User: The target is a class IV aminotransferase from Streptomyces albidoflavus.

Target sequence: PRSTLPRPSAASDAYQRPPPHGPLRVRSVVHRRDLPEVKSVGLCPTLRLRRQAQRAGYDDVLFTGPDGDILEGGTWNVGLVRGGEVVWPGGEVLAGTTRQLLRRATDGPTELVGLADLDSVEAVFATNAAVGVRPVTGIDDREFPAAHPSVSRLAEIYQALPGSPL

Starting nanobody, numbered sequentially along the chain: QVQLQESGGGLVQPGGSLRLSCAASGSTSGIKLMGWYRQVPGKERELVATINRDGNTSFADSARGRFTISRGNAKNTVYLQMNNLKPEDTAVYYCWSFTRIRPGGETWGQGTQVTVSS

Computed backbone of the complex, before any changes:
């Protein structure tokens, strides 16, 4: 079966919503912020790691801290559903504008969640301004459902935000 | 391998209530999440409600405030209580489960028809 993302409200008749992006399967990678490669400015190491993950059959990478704390994707923030509710990673993340808006709209807590805690996680999603809310169905060899009511609600909130073209 | 058996569907007037049941059997220890989808003919399945192993619940906006989801004492039976039913709730309701154990992750029941006639 296939889940369907929410459609925009009737007030958005002038904008046809493009099809949602497919789910992401990601490989975890330890992120070392203080690498001596000052040449790792911005995107070069991220793009190399993404390419390596893609060669291994994944769509993208998910960065963790040295202790396995989940941080963020290469170009997106990650969110998690735990105890039926959305939680946001609390470690050293670059919290994007979309995450900040969604977190404010849902009053969702920030928690430290590690790879070792994934058994308690019901669903995973990626968010940024370009794609909105996109399911993550795999982290390494761990699987997650493509749909969850709490994630669908976030996607609807995103579509209701002013200036959200996706 | 998990098997799901639904019951409780039927015909009801608008404003009425129905209680759907789903019994899971087989290798149920790996079930991480259970819930209900519904499907109107010609449309894609819509996730309505979920319940996790600890009893935490989540609902689609269309169901919030009108439906509840709960577990039976043995935890392998899940109930969907549907109140204040509307004609747009007419659909085939499928019990659904998600496990982290290969193969497959998802298991589906055969579906039970709910009809809300005006």
């Amino acid at each position: 079966p296939r889940s369907t993302l929410p459609r925009p409200s009737a007030a958005s008749d002038a904008y046809q919503r493009p099809p949602p992006h497919g789910p992401l399967r990601v490989r975890s990678v330890v992120h070392r912020r203080d690498l001596p490669e000052v040449k790792s400015v911005g995107l070069c190491p991220t793009l190399r790691l993404r390419r390596q993950a893609q060669r291994a059959g994944y769509d993208d990478v998910l960065f963790t801290g040295p202790d396995g704390d989940i941080l963020e994707g290469g170009t997106w923030n990650v969110g998690l559903v735990r105890g039926g509710e959305v939680v946001w990673p609390g470690g050293e993340v670059l919290a994007g504008t979309t995450r900040q808006l969604l977190r404010r709209a849902t009053d969702g807590p920030t928690e430290l969640v590690g790879l070792a805690d994934l058994d308690s996680v019901e669903a995973v999603f990626a968010t940024n301004a370009a794609v909105g809310v996109r399911p993550v169905t795999g982290i390494d060899d761990r699987e997650f459902p493509a749909a969850h009511p709490s994630v669908s609600r976030l996607a609807e909130i995103y579509q209701a935000l002013p200036g959200s073209p996706l | 391998q998990v098997q799901l058996q639904e019951s409780g569907g039927g015909l009801v007037q608008p404003g009425g209530s129905l209680r759907l049941s789903c019994a899971a059997s087989g290798s149920t220890s790996g079930i991480k999440l259970m819930g209900w989808y519904r499907q109107v003919p010609g449309k894609e399945r819509e996730l309505v409600a979920t319940i996790n192993r600890d009893g935490n619940t989540s609902f689609a906006d269309s169901a919030r405030g009108r439906f509840t989801i709960s577990r039976g004492n043995a935890k392998n039976t899940v109930y969907l209580q549907m109140n204040n039913l509307k004609p747009e709730d007419t659909a085939v309701y499928y019990c659904w489960s998600f496990t982290r154990i290969r193969p497959g992750g998802e298991t589906w029941g055969q579906g039970t028809q709910v009809t809300v006639s005006s």

Reply: All structures and outcomes here are computed predictions, with no experimental check.

User: What happens with Leu33Ile and Asn56Gly?

Reply: Computed binding goes down sharply. The binder's Leu33 in CDR1 rests against target Glu122, and its Asn56 in CDR2 against target Gly83. The mutations change the shape of one side chain and remove the other, and no reliable complex is predicted. Either could be responsible.

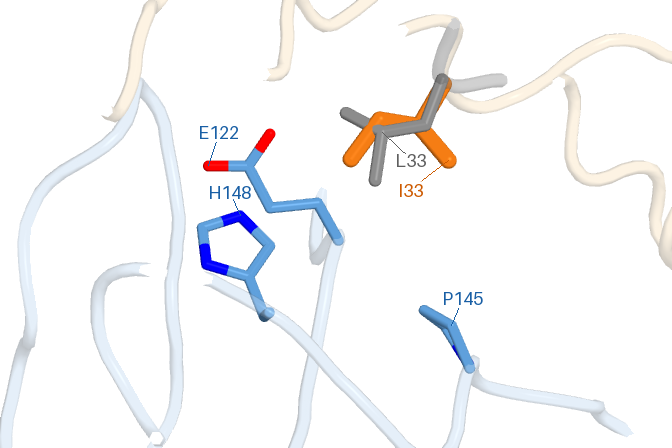
Leu33Ile near Glu122, Pro145 and His148, with the old side chain gray, the new one orange and target residues blue. Only one of the repeated predictions is pictured each time, with dashes for its possible hydrogen bonds; the text counts only contacts that most of the models share.

User: What about Lys32Ala with Phe98Leu?

Reply: This is a far poorer predicted binder, with no dependable placement. Lys32 hydrogen-bonds to the backbone of target Val121, while Phe98 in CDR3 lies against target Glu143, Phe144 and Pro145. Losing an amine and a broad ring together may weaken both contacts.

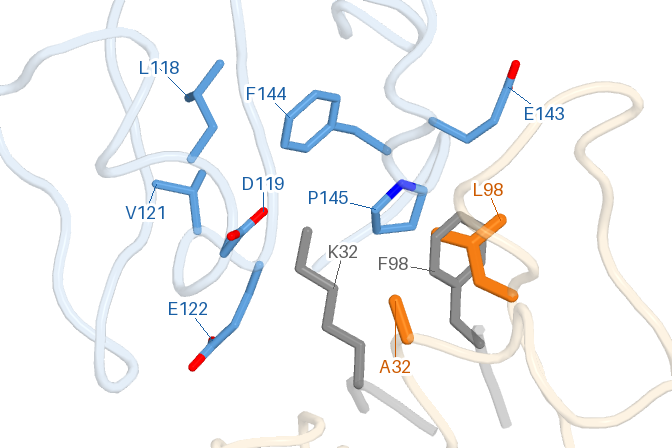
Lys32Ala and Phe98Leu, with target Val121, Glu143, Phe144 and Pro145.

User: And Asn56Tyr, Phe59Pro and Arg102Lys?

Reply: Computed binding is about level. Tyr56 keeps the contact with target Gly83, and Pro59, like Phe59, only grazes target Pro149. Position 102 trades a faint contact with target Asp141 for one with Glu143. The binder's Ser58 loses its hydrogen bonds to target Gly84 and Ser150, suggesting they are dispensable.

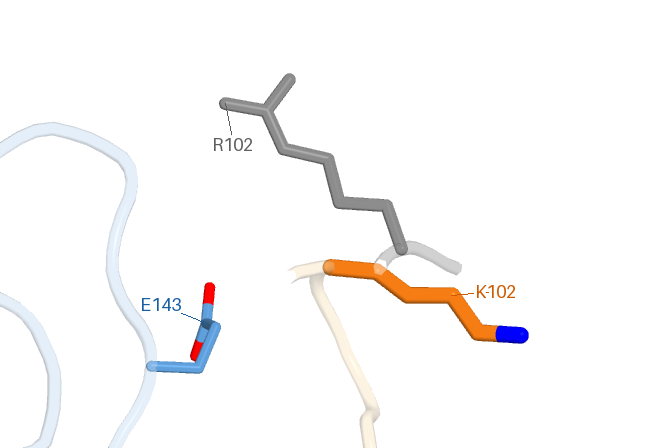
Arg102Lys near target Glu143, with the old binder laid onto the new pose.

User: How does Glu106Ile fare?

Reply: It is computed to be strongly unfavorable, and the binder cannot be placed reliably. Glu106 in CDR3 has no stable target contact, so the contacts do not explain this. Replacing an acid with a hydrophobic branch might disturb the loop.

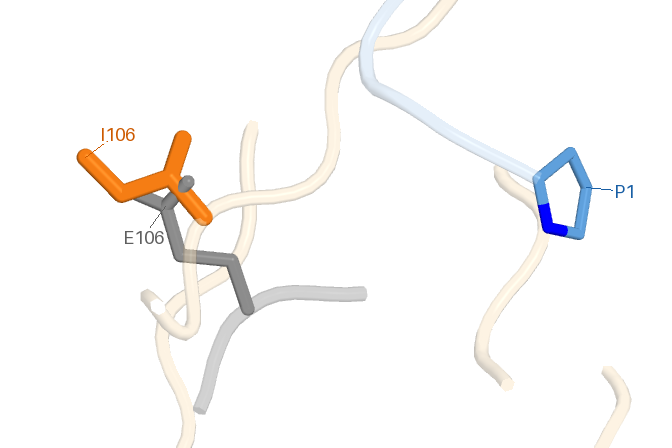
Glu106Ile, with target Pro1.

User: Suppose Lys32Ala is paired with Leu33Phe.

Reply: That is a poorer predicted binder. Ala32 loses the bond to target Val121, while Phe33 touches Pro145 as well as Glu122. The binder shifts, gaining hydrogen bonds from Ser58 to target Glu122 and from Arg100 to the backbones of target Val121 and Glu143. It gives up the contacts of Leu47 with target Ala147, Thr50 with target Pro149, and Asn52's bond to target Glu122, apparently a costly trade.

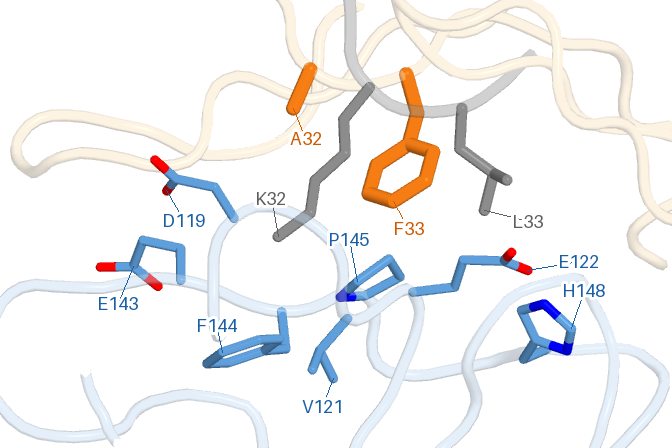
Lys32Ala and Leu33Phe, with target Val121, Glu122 and Pro145.

User: What does Pro103Arg do?

Reply: It is computed to be roughly neutral. Pro103 in CDR3 has no lasting target contact, and arginine just brushes target Glu143, probably too loosely for the opposite charges to matter.

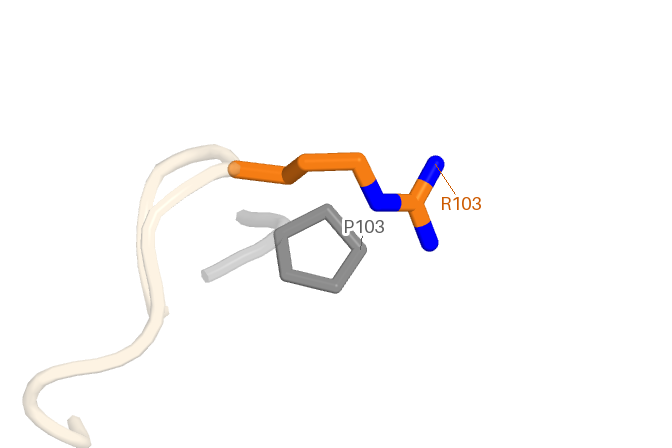
Pro103Arg, with the old binder laid onto the new pose and no target residue close enough to draw.

User: And Lys32Arg?

Reply: Computed binding hardly moves. Arginine gives up the hydrogen bond to target Val121 and only skims Asp119. That bond seems inessential, at least while a long, positive side chain remains.

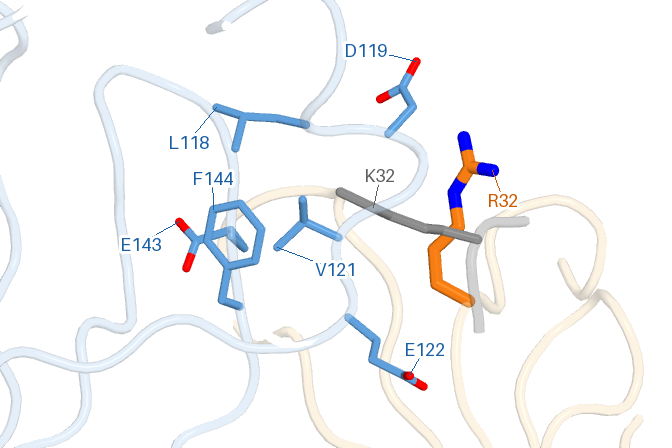
Lys32Arg, with target Leu118, Asp119 and Val121.

User: What comes of Gly30Ser?

Reply: It is computed to be favorable, and this candidate becomes the incumbent. Neither residue contacts the target consistently, so the cause is unclear. Serine is less flexible than glycine and may steady CDR1.

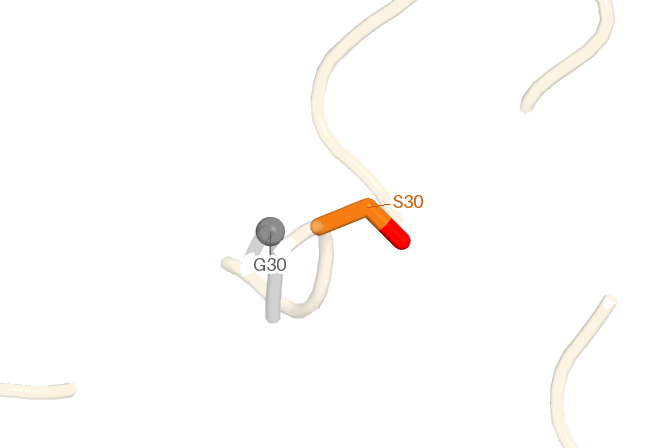
Gly30Ser, with no target residue close enough to draw.

User: What if the incumbent takes Leu33Phe, Thr50Arg and Asn56Leu?

Reply: Computed binding goes down steeply, leaving no trustworthy arrangement. The original residues touch target Glu122, Pro149 and Gly83, respectively. A long, charged arginine may fit poorly where the small Thr50 of CDR2 meets proline, though its share cannot be separated.

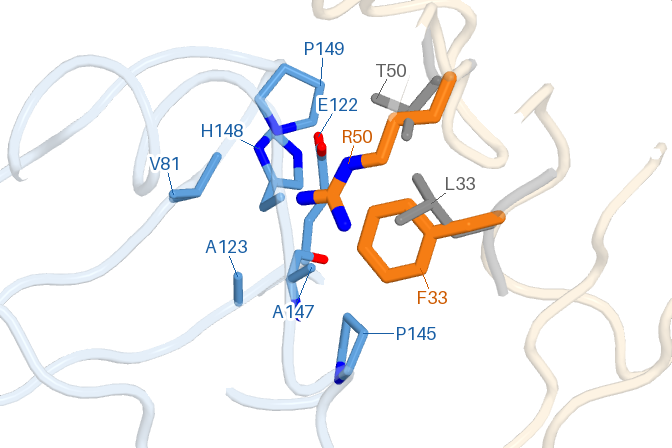
Leu33Phe and Thr50Arg near target Glu122, His148 and Pro149, with the variant laid onto the earlier design's pose.

User: How about Asn56His, Arg100Asn and Pro103Arg?

Reply: This is a better predicted binder and replaces the incumbent. His56 stays against target Gly83. Arg100 in CDR3, by now only grazing target Glu143, gives way to an asparagine that hydrogen-bonds to target Asp119. Arg103 lightly touches target Glu143, with which Arg102 loses its salt bridge, but Arg102 also escapes the like charge of target Arg25. Lys32 gains a bond to the backbone of target Leu118. The new bonds may help, but no single mutation can be credited.

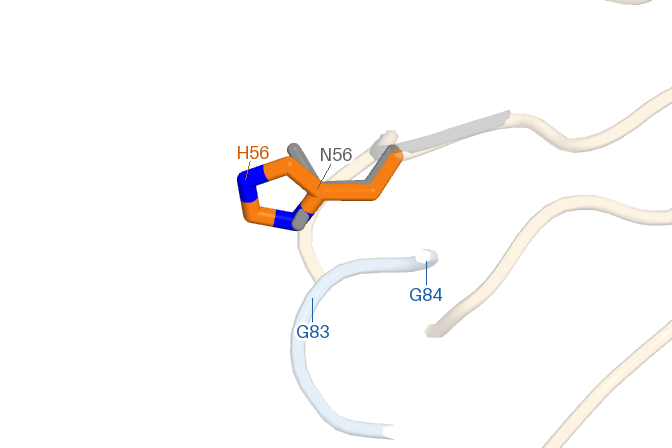
Asn56His beside target Gly83 and Gly84, with the old binder laid onto the new pose.

User: What happens on adding Asn52Trp, Phe59Trp and Arg102Leu?

Reply: The combination is computed to be highly unfavorable, with no convincing complex. Phe59 only brushes target Pro149, and Arg102 target Asp141 and Glu143. Asn52 in CDR2, however, sits against target Glu122 and hydrogen-bonds to it, so a bulky tryptophan there is a plausible suspect.

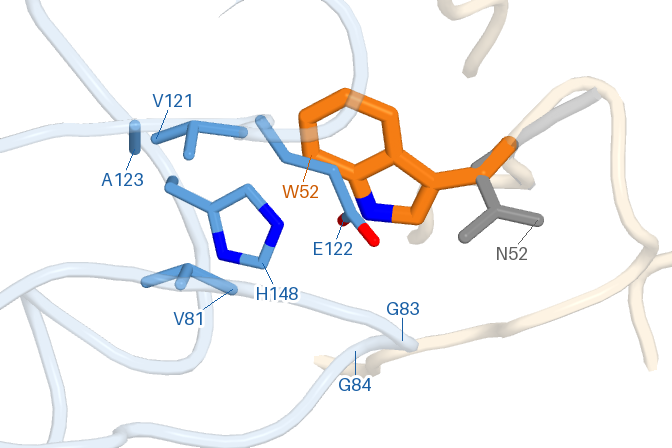
Asn52Trp near target Gly83, Gly84 and Glu122, with the variant laid onto the earlier design's pose.

User: And Thr50Arg, Phe98Glu and Gly104Tyr?

Reply: Computed binding goes down heavily, and the placement becomes uncertain. Thr50's contact with target Pro149 is again altered, Phe98's ring becomes an acid that could repel target Glu143, and tyrosine adds bulk where Gly104 skims that same glutamate. Any of these could contribute.

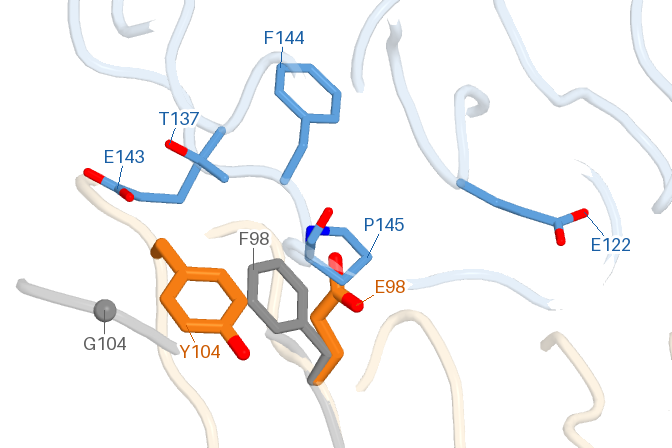
Phe98Glu and Gly104Tyr near target Glu143, Phe144 and Pro145, with the variant laid onto the earlier design's pose.

User: What of Thr50Asp, Ser58Ala and Gly104Arg?

Reply: The candidate is a much poorer predicted binder and has no reliable pose. Asp50 brings charge to the nonpolar contact with target Pro149. Ala58 lacks the hydroxyl that bonds to the backbone of target Gly84, and Arg104 replaces a flexible glycine near target Glu143. Their effects are entangled.

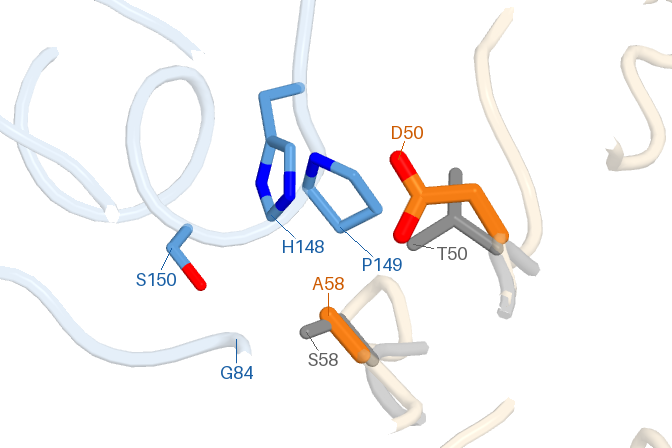
Ser58Ala and Thr50Asp, with target Gly84, Pro149 and Ser150.

User: How does Phe98Trp do by itself?

Reply: Computed binding goes down. Tryptophan meets the same target residues, Glu143, Phe144 and Pro145, so no lost contact explains it. Phenylalanine's smaller ring may simply fit this surface better.

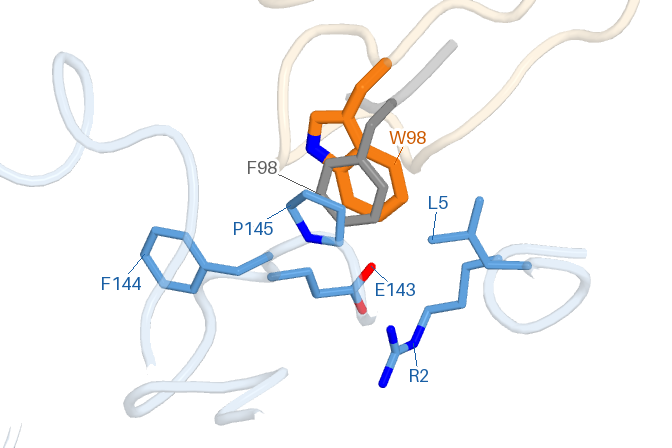
Phe98Trp, with target Glu143, Phe144 and Pro145.

User: And Leu33His with Ile101Tyr?

Reply: The pair is computed to be very unfavorable, yielding no credible complex. A polar ring replaces the leucine against target Glu122, and a larger side chain replaces Ile101, which lightly touches target Glu143. Leucine's shape may matter, but Ile101Tyr could also be the cause.

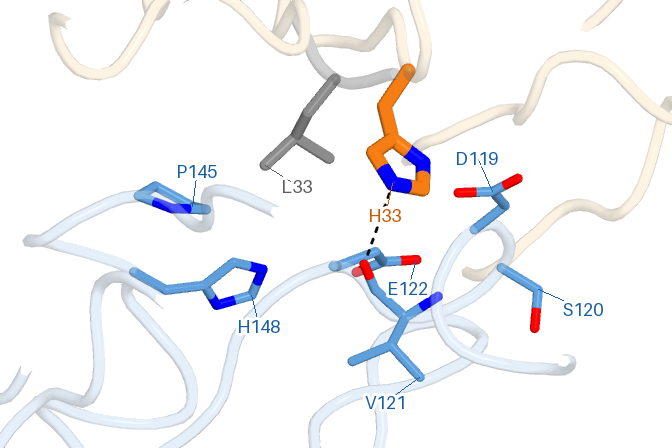
Leu33His, with target Glu122, Pro145 and His148.

User: What does Phe59Tyr change?

Reply: Computed binding stays about the same. Both rings make only glancing contact with target Pro149, so the hydroxyl probably has little to add.

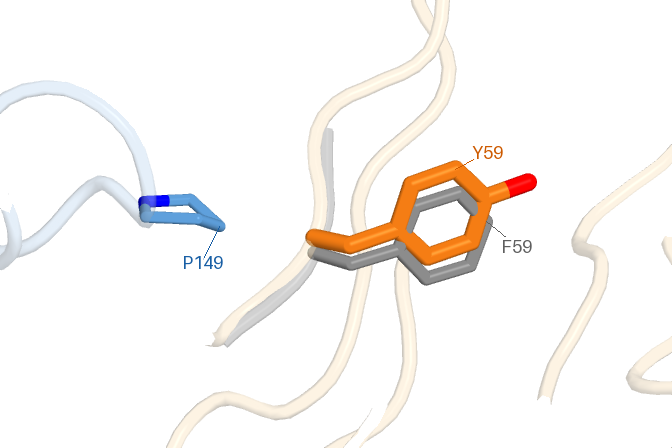
Phe59Tyr near target Pro149.

User: What about Gly55Asp with Ser58Ala?

Reply: Computed binding goes up, making this the incumbent. Position 55 in CDR2 has no stable target contact before or after. Ala58 loses the bond to target Gly84 but stays against Pro149, a nonpolar neighbor suited to a methyl group. Which mutation helps is unresolved, but alanine is evidently tolerated, which points toward Thr50Asp or Gly104Arg in the earlier drop.

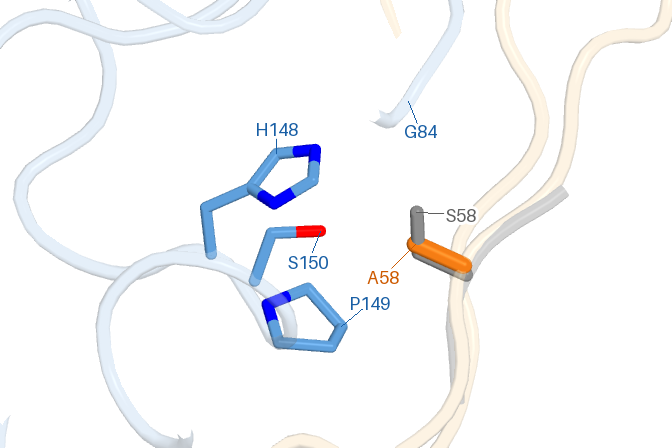
Ser58Ala, with target Gly84, Pro149 and Ser150.

User: And Thr50Leu with Phe98Leu?

Reply: This is a far poorer predicted binder, without a dependable pose. Leucine is bulkier than Thr50 against target Pro149 and lacks Phe98's flat face against target Glu143, Phe144 and Pro145. Hydrophobicity alone seems insufficient for at least one of these sites.

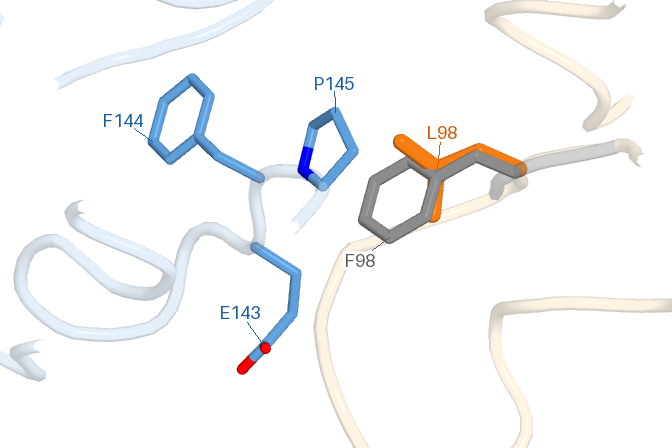
Phe98Leu near target Glu143, Phe144 and Pro145, with the variant laid onto the earlier design's pose.

User: Which design comes out best overall?

Reply: The incumbent, carrying Gly30Ser, Gly55Asp, Asn56His, Ser58Ala, Arg100Asn and Pro103Arg. It is a far better predicted binder than the start, with a confidently modelled interface.

Its sequence: QVQLQESGGGLVQPGGSLRLSCAASGSTSSIKLMGWYRQVPGKERELVATINRDDHTAFADSARGRFTISRGNAKNTVYLQMNNLKPEDTAVYYCWSFTNIRRGGETWGQGTQVTVSS

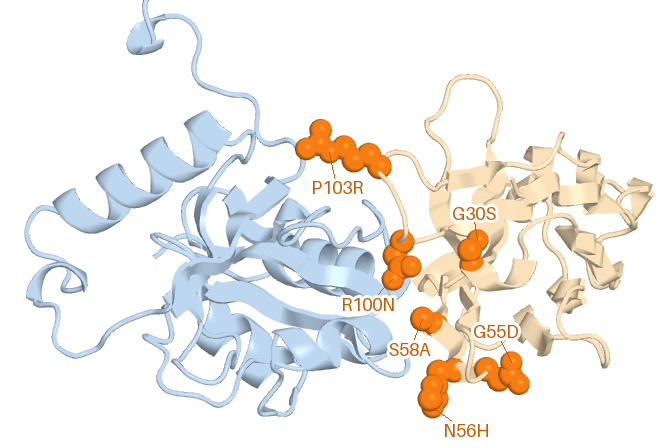
The whole final complex, with the target pale blue, the binder pale orange and side chains that differ from the start as orange spheres.

User: What does this target want from a binder?

Reply: The predictions favor close-fitting, largely nonpolar contacts along the target's loop from Glu143 to His148 and the adjoining Pro149. The binder's Phe98 covers Glu143, Phe144 and Pro145, and framework Leu47 covers Ala147, His148 and Pro149. Trp96 meets Pro145, while the small Thr50 and Ala58 meet Pro149.

Around that patch, the binder's Leu33 rests on target Glu122, Asn52 hydrogen-bonds to it, and His56 touches target Gly83. Lys32 bonds to the backbones of target Leu118 and Val121, though arginine is tolerated there. Framework Asp61 forms a salt bridge with target Arg153. The predictions also favor Ser30 and the combinations that bring in Asp55, Asn100 and Arg103, while position 59 appears permissive.

They argue against Phe98Trp and Glu106Ile, each unfavorable alone. Every candidate that replaces Leu33, Thr50 or Asn52, or puts alanine at 32, leucine or glutamate at 98, or a large residue at 104, is also a poorer predicted binder, though always with other mutations present. The safest choice is to keep those residues and vary the edges of the interface.